The target, a mycobacterial NAD(P)-dependent oxidoreductase of the SDR family (the sequence may cover only part of it): MKGVCVITGGVGGMGFATASIVGREQFVVVSDISEQRLASGVAELRRQGIDCEGVVCDITDSDSASRLIGESNQHGTVTSVVHTAGVSPSMGDAERASCA

The starting design, a 94-residue minibinder: SLLPFAPDSDRELPIFGNGFIIVFPLKEGNVPDALKALKALPEIRKESKKVIKKVKTKEELKKAIEDIAKEILKENGIDADVRVDFFPDAYSNN

This is the structural model for those sequences.
């Protein structure tokens, strides 16, 4: 049975790179709030031979998080969750969601 | 190792780095724990931000974030392994 890795924090640079590496061994679900970035990232990952799906998700929204896991579980057993994040004092205030 | 980019740790990264990942390895079939981990991320990020300014090394940052994440998950009923890895700069340019 193929495991599933759920990657949050976007399908941009860090999320895309993580998906490219993990996707060599597992099915990957990538999530991003931007539908456009997801469509582009998934297409490129699939061109590289990665079994993956994109799910639009705002991790600060509890219902959105629930849908992400539910959708991911359709592809197999979720064996890991990976969150990619930038680390910078100036970035923290710009990227912090309203969830706090 | 689930994530092969972790072996590139011999390269000196900036103290704060441009990015890191938080990994929650899950036992097979434990969907509730996956959901709890996702729902805890905003609080984990909020508390982690407070310590980023105080730590001096990536090793201190890694341990601090791992401890914060484990504590918050434990308060929410999960005793989960948490691993923080630093992301090489090659993929972090925006």
């Amino acid at each position: 049975m193929k495991g599933v890795c759920v990657i949050t924090g976007g399908v941009g640079g860090m999320g895309f790179a993580t998906a490219s590496i993990v996707g060599r061994e597992q099915f990957v679900v990538v999530s991003d709030i931007s539908e456009q970035r997801l469509a582009s990232g998934v297409a490129e990952l699939r061109r590289q031979g990665i079994d993956c799906e994109g799910v639009v998700c705002d991790i600060t929204d509890s219902d959105s998080a629930s849908r992400l896991i539910g959708e991911s579980n359709q592809h197999g057993t979720v064996t890991s969750v990976v969150h990619t994040a930038g680390v910078s004092p100036s970035m923290g205030d710009a990227e912090r969601a309203s969830c706090a | 190792s689930l994530l092969p980019f972790a072996p590139d740790s011999d390269r000196e990264l900036p103290i704060f780095g441009n990015g890191f990942i938080i990994v929650f390895p899950l036992k097979e079939g434990n969907v509730p724990d996956a959901l709890k981990a996702l729902k805890a991320l905003p609080e984990i990020r909020k508390e982690s931000k407070k310590v980023i300014k105080k730590v001096k090394t990536k090793e201190e940052l890694k341990k601090a974030i791992e401890d914060i994440a484990k504590e918050i998950l434990k308060e929410n009923g999960i005793d989960a392994d948490v691993r923080v890895d630093f992301f090489p700069d090659a993929y972090s340019n925006n």

The site is built around the target strand that runs from Ser80 to Ala85. The binder lays a strand beside it, with backbone hydrogen bonds from binder Asn18, Phe20, Ile22, Phe24 and Leu26 to target Val87, Ala85, His83, Val81 and Thr79, respectively. A binder helix covers the adjoining surface, where its Leu35, Leu38 and Leu41 meet a largely nonpolar patch that includes target Ala65, Leu68, Ile69, Val81 and His83.

All structures and binding effects here come from computation, not from experiment. Each design changes the binder and is compared with the working design, meaning the best one so far.

The first design makes the change Ala34Ile, and predicted binding is reduced. Ala34, in the binder helix, only grazes target Ile69, Val78 and Val81. These nonpolar neighbors might seem to invite a larger side chain, but with isoleucine the binder cannot be placed reliably. Lack of room is a plausible cause.

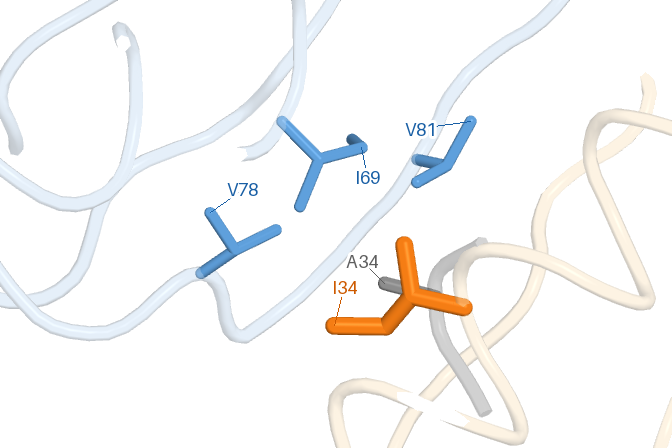
Ala34Ile near target Ile69, Val78 and Val81, with the old side chain in gray, the new one in orange and target residues in blue. These views use one predicted model apiece and draw its polar contacts as dashes; some don't hold up in repeat predictions, and the text doesn't count them.

Pro25Thr and Lys49Asn together leave predicted binding unchanged. Position 25, in the binder strand, brushes target Thr79 and Ser80 with either side chain. In the helix, Lys49 has no consistent partner, and asparagine only just reaches target Glu95 and Cys99. The binder shifts, losing some packing against target Ser80 and Val87. Changes that merely tie are not carried forward.

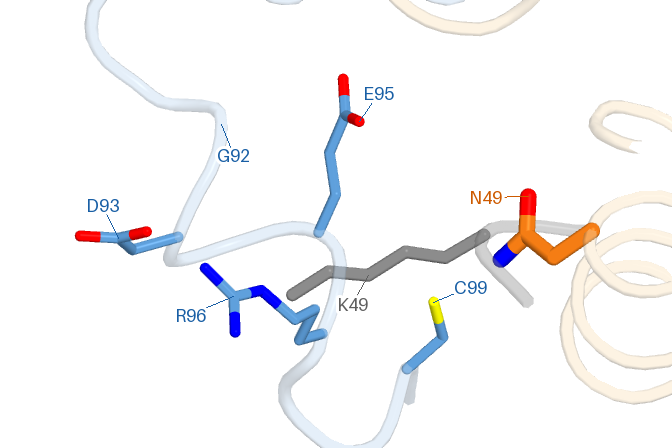
Lys49Asn, with target Asp93, Glu95, Arg96 and Cys99.

With Leu26Gly, predicted binding is reduced. Binder Leu26, in the loop just past the strand, lies against target Thr79 and Ser80, and its backbone bonds to Thr79. The glycine version yields no trustworthy complex. Glycine removes the side chain and frees the backbone, and either effect could unfasten this end of the strand.

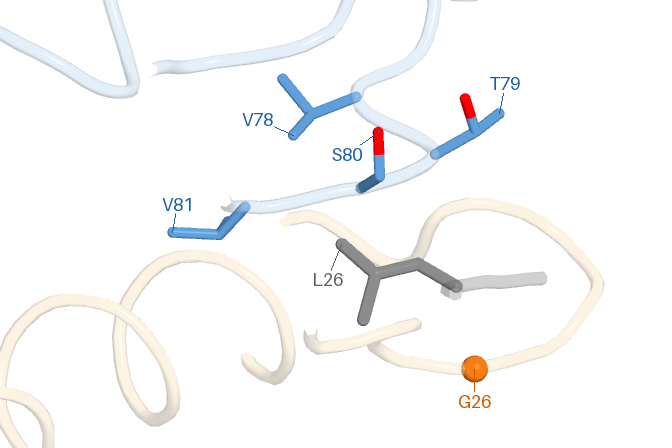
Leu26Gly beside the target stretch from Val78 to Val81.

Glu28Ala leaves predicted binding where it was. In the same binder loop, the glutamate rests on target Thr77, which alanine hardly reaches once the binder resettles. That contact appears to be worth little.

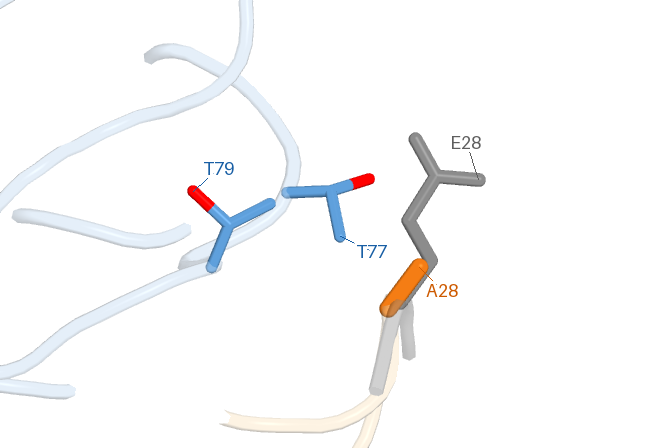
Glu28Ala, with target Thr77 and Thr79.

After Leu41Val, predicted binding is unchanged. Leucine at this helix position sits against target His83, while valine meets both His83 and Ile59. As the binder moves, its Leu38 trades target Val81 for Thr8 and Ile59. The packing seems to be redistributed with no net gain.

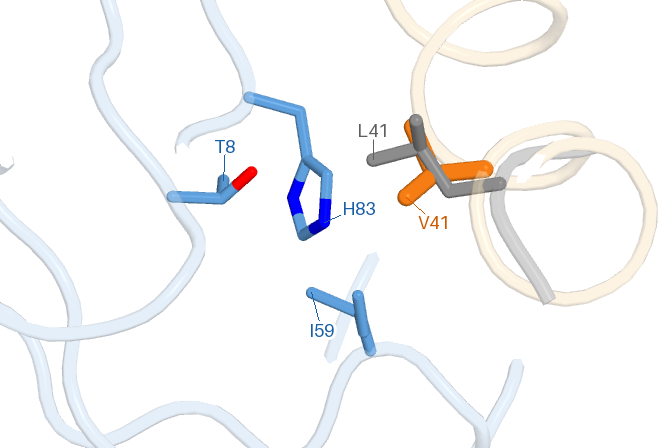
Leu41Val among target Thr8, Ile59 and His83.

Combining Phe5Ala with Ile52Trp makes no appreciable difference to predicted binding. Binder Phe5, in a loop near the chain's start, is only in glancing contact with target Thr18 and Ile21, and alanine loses even that. In the binder helix, tryptophan leans on target Val87 as isoleucine does, although the binder shifts. The large ring finds no additional partner, which may be why its extra surface brings no benefit.

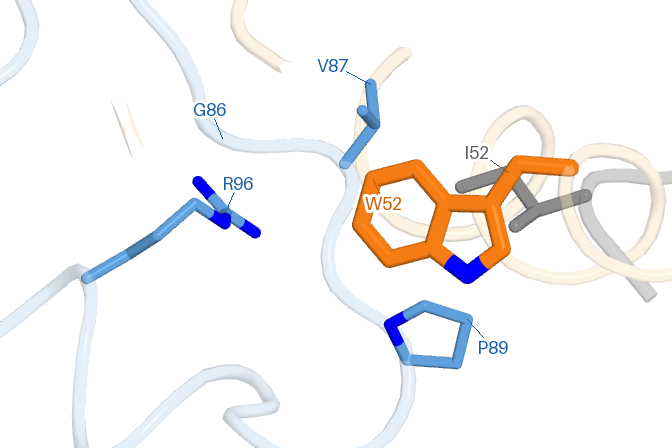
Ile52Trp, with target Gly86, Val87, Pro89 and Arg96.

Leu38Val improves predicted binding. In the binder helix, leucine contacts target Ala65, Leu68, Ile69 and Val81, and valine keeps all but Leu68. Meanwhile binder Ile22 gains packing against target His83, and binder Leu41 against target Thr8. A shorter side chain that is still nonpolar probably lets its neighbors settle closer. This becomes the working design.

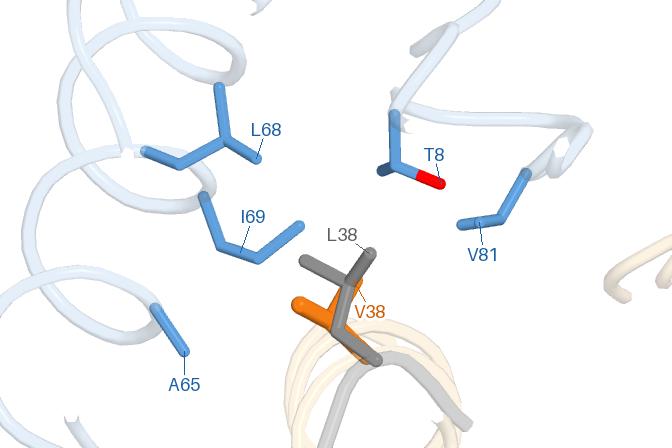
Leu38Val, with target Thr8, Ala65, Leu68, Ile69 and Val81.

The next design combines Gly29Phe with Leu41Phe, and predicted binding is greatly reduced. In the working design, Gly29 in the loop skims target Thr77 and Val78, while Leu41 fits among target Thr8, Ile59 and His83. With both rings added, no dependable arrangement emerges. Crowding is a reasonable guess, but the loss cannot be assigned to either change alone.

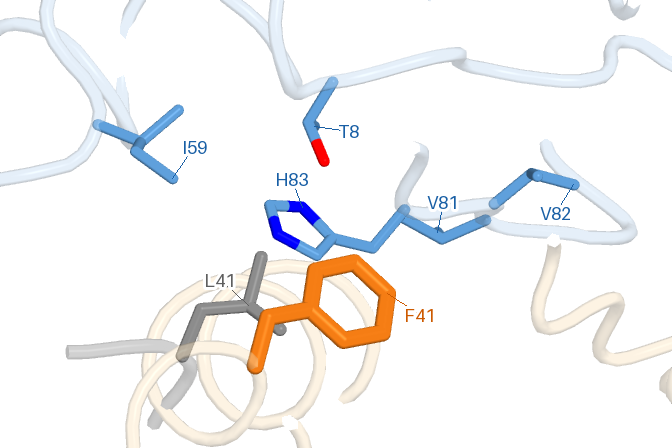
Leu41Phe, with target Thr8, Ile59, Val81 and His83.

Ala34Tyr sharply reduces predicted binding. Binder Ala34 now sits snugly against target Ile69 and Val78, and tyrosine leaves the binder without a credible position on the target. Taken with the isoleucine result, this suggests that the helix passes too close here to accept a large side chain.

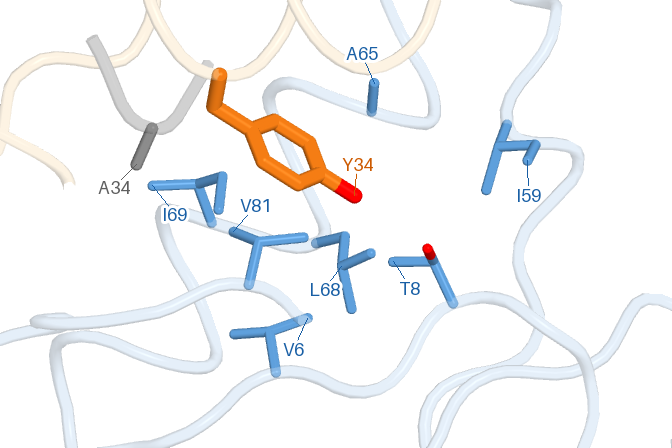
Ala34Tyr amid target residues including Ala65, Leu68, Ile69 and Val81.

When Phe5Leu and Phe24Val are made together, predicted binding is improved. Binder Phe5 grazes target Ile21, Val22 and Glu25, whereas leucine has no lasting contact. In the strand, Val24 keeps both the backbone bond and the packing that phenylalanine has with target Val81. The binder shifts, bringing its Leu26 onto target Val78 and its Val31 onto target Asn73. Valine suits strands and may allow a closer fit, though neither change is tested alone. Both join the working design.

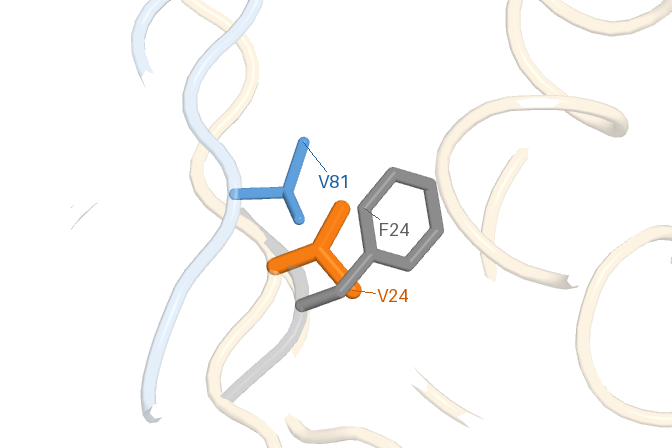
Phe24Val opposite target Val81.

Pairing Leu26Arg with Leu35Val greatly reduces predicted binding. Arginine retains the backbone bond and packing with target Thr79 but gives up leucine's contacts with Val78 and Ser80. In the binder helix, Val35 still meets target Ser66 and Ile69 but no longer Ala65. The binder moves, and a new contact between its Leu5 and target Ile21 does not compensate. Both changes remove nonpolar packing, so either could contribute.

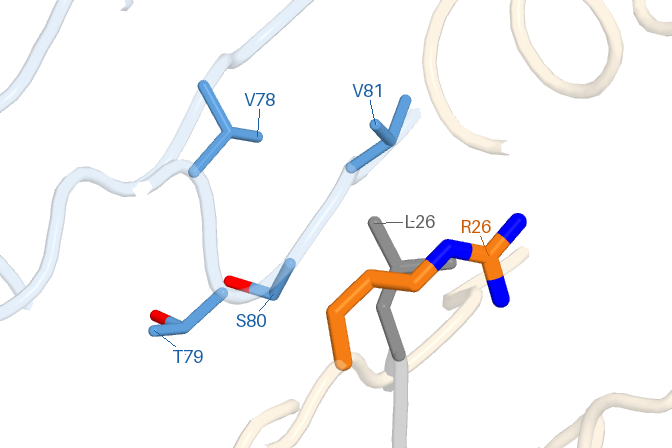
Leu26Arg alongside target Val78, Thr79, Ser80 and Val81.

With Lys39Gln, predicted binding stays about the same. Lys39, in the binder helix, both hydrogen-bonds to target Ser62 and lies against it. Glutamine keeps the hydrogen bond but not the packing as the binder adjusts. A neutral polar side chain seems to serve this serine as well as a charged one.

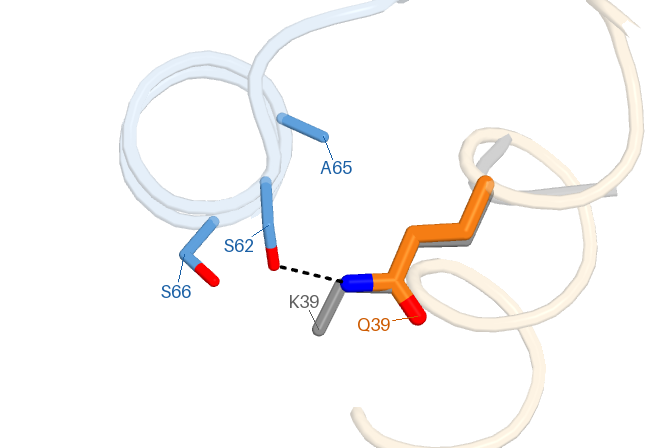
Lys39Gln, with target Ser62, Ala65 and Ser66.

The next design carries Val24Ala, and predicted binding is greatly reduced. Alanine preserves the binder strand's backbone bond to target Val81 but loses the side-chain contact with it. The binder shifts, and its Tyr91 comes to rest on target Gly13, Met14 and Ala17 without making up the loss. Phenylalanine and valine both reach Val81 from position 24, so the likely lesson is that backbone pairing here needs the support of a nonpolar side chain larger than a methyl group.

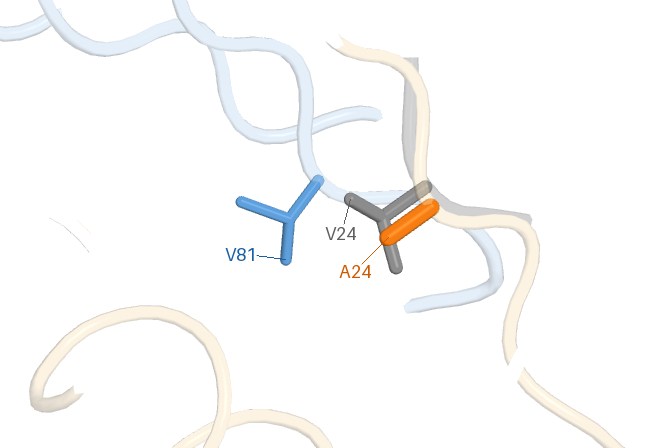
Val24Ala across from target Val81.

Gly29Pro gives improved predicted binding. Glycine, in the loop between the binder's strand and helix, only skims target Thr77 and Val78, whereas the proline ring sits against Thr77 and Thr79. The binder repositions, and its Ile52 regains contact with target Val87 at the far end of the site. Proline adds a compact nonpolar surface and restricts the backbone, and either property could help hold this loop against the target. The change is kept in the working design.

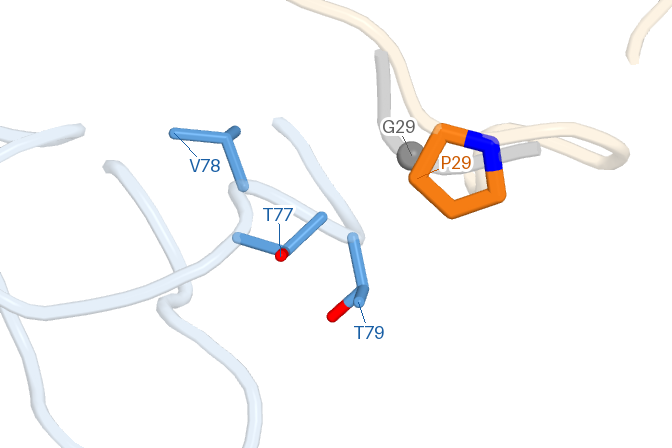
Gly29Pro next to target Thr77, Val78 and Thr79.

Gly17Leu leaves predicted binding unchanged. In the loop leading into the binder strand, glycine has no regular partner, and leucine makes only slight contact with target Val87. A nonpolar side chain generally helps when it becomes buried, and this one probably stays too exposed to matter.

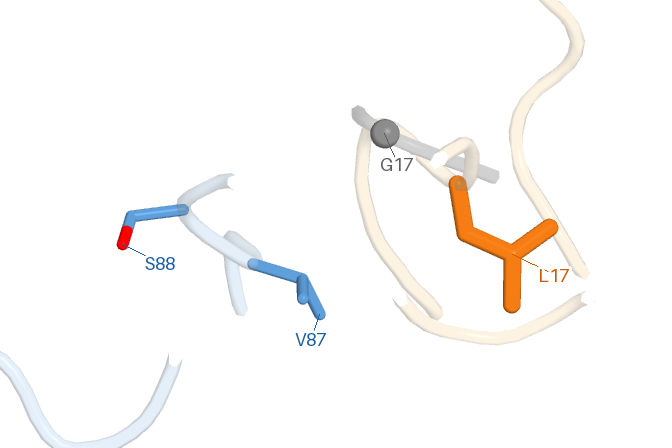
Gly17Leu near target Val87 and Ser88.

One residue earlier in that loop, Phe16Leu has no clear effect on predicted binding. The phenylalanine just brushes target Val87, and leucine has no persistent contact with the target. There appears to be little to lose at this edge of the interface.

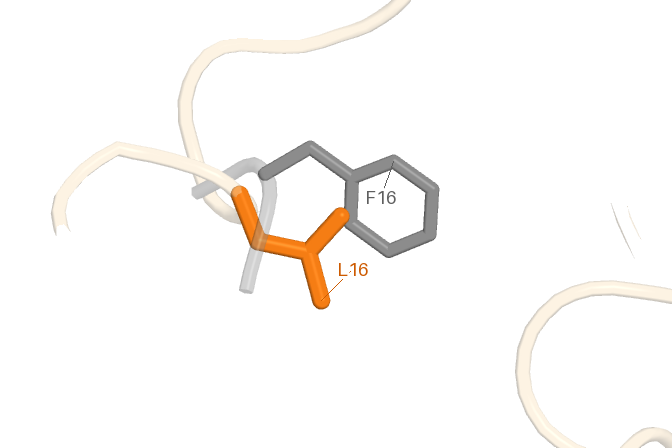
Phe16Leu, with no target residue near enough to be drawn.

With Asn18Asp and Leu26Val together, predicted binding is sharply reduced. The two positions flank the binder strand, and both keep their backbone bonds, to target Val87 and Thr79 respectively. Valine, however, meets target Thr79 and Ser80 where leucine meets Val78 and Thr79. As the binder shifts, its Val24 and Ala37 lose their packing against target Val81, and its Pro29 comes away from Thr79, while its Tyr91 picks up target Ile21. Loosening around target Val78 and Val81 is a plausible cause, though this design by itself cannot separate the two changes.

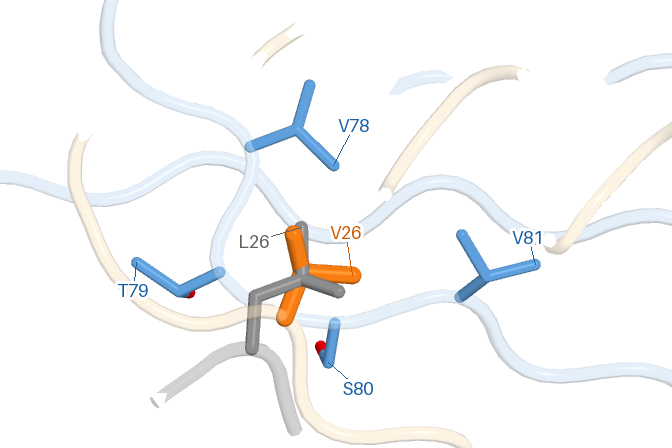
Leu26Val, with target Val78, Thr79, Ser80 and Val81.

Leu35Lys keeps predicted binding level. At this helix position, lysine retains leucine's contacts with target Ser66 and Ile69, presumably through the hydrocarbon part of its side chain, but loses Ala65. The binder resettles so that its Lys39 gains a hydrogen bond to target Ser66, while its Ala37 and Ile52 lose contact with target Val81 and Val87, respectively. The gain and the losses may roughly cancel.

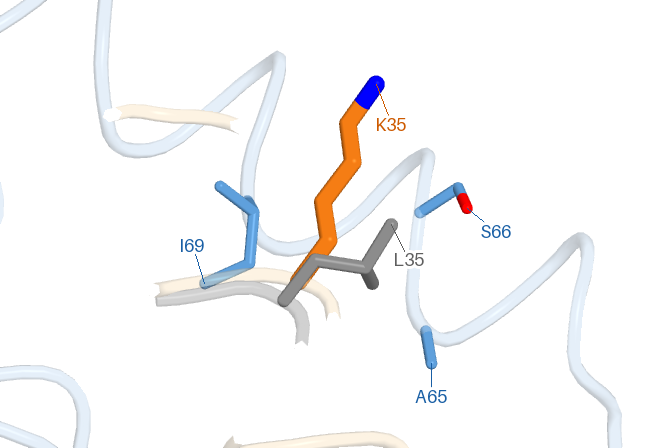
Leu35Lys facing target Ala65, Ser66 and Ile69.

When Asn18Asp is made alone, predicted binding is unchanged. This time the binder's loop residue loses its backbone bond to target Val87 and lies only loosely near Met14, Gly86 and Val87. In the shifted complex, binder Tyr91 hydrogen-bonds to target Thr18 and rests against Thr18 and Ile21, which may offset the loss. Since aspartate is tolerated by itself, the earlier drop with Asn18Asp and Leu26Val points to the valine, or to the two in combination.

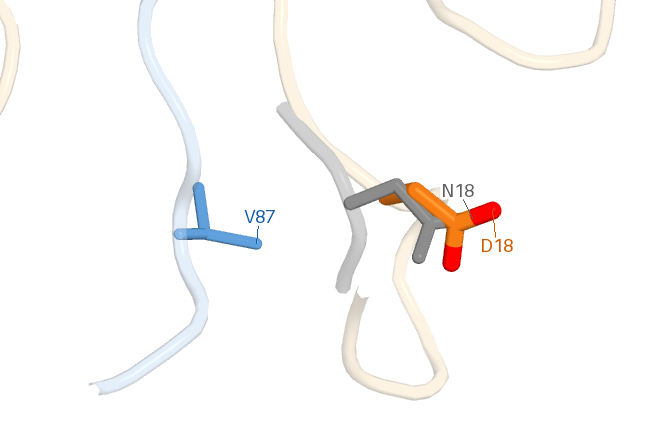
Asn18Asp beside target Val87.

The best design overall carries Phe5Leu, Phe24Val, Gly29Pro and Leu38Val. Its predicted binding is greatly improved over the starting design, and its interface is modelled with confidence.

The final sequence: SLLPLAPDSDRELPIFGNGFIIVVPLKEPNVPDALKAVKALPEIRKESKKVIKKVKTKEELKKAIEDIAKEILKENGIDADVRVDFFPDAYSNN

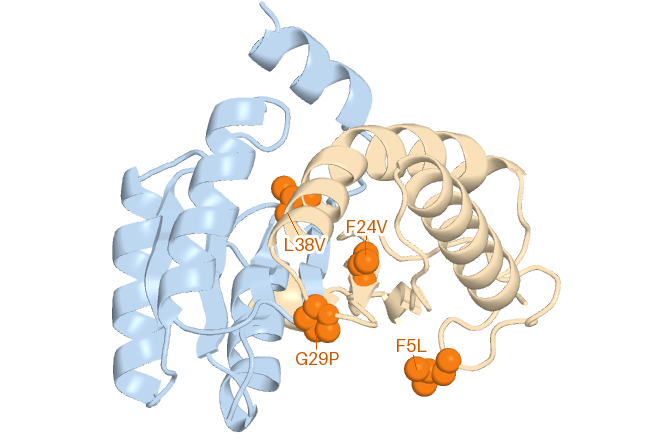
The whole final complex, with the target in pale blue, the binder in pale orange and the side chains that differ from the start as orange spheres.

Against this target, the predictions favor a binder that pairs a strand with the target stretch from Thr79 to Val87 and backs those hydrogen bonds with nonpolar side chains. Binder Phe20, Ile21, Ile22 and Val23 form the middle of that pairing, though no design varies them. Position 24 needs enough side chain to reach target Val81, which valine supplies and alanine does not. Position 26 is best left as leucine, lying against target Val78 and Thr79. Designs with glycine, arginine or valine there all have reduced predicted binding, although only glycine is tested alone. In the following loop, proline at 29 is favored against target Thr77 and Thr79.

Along the binder helix, the predictions favor a close fit over bulk. That means alanine at 34, valine at 38 over target Ala65, Ile69 and Val81, and an aliphatic residue such as leucine or valine at 41 beside target His83. Position 35 accepts leucine or lysine, and position 39 can hydrogen-bond to target Ser62 as either lysine or glutamine. The changes tried at binder positions 16, 17, 18, 25, 28, 49 and 52 bring no predicted gain. The things to avoid are large side chains at 34, aromatic rings at 29 and 41 together, and any loss of the nonpolar packing that positions 24 and 26 provide.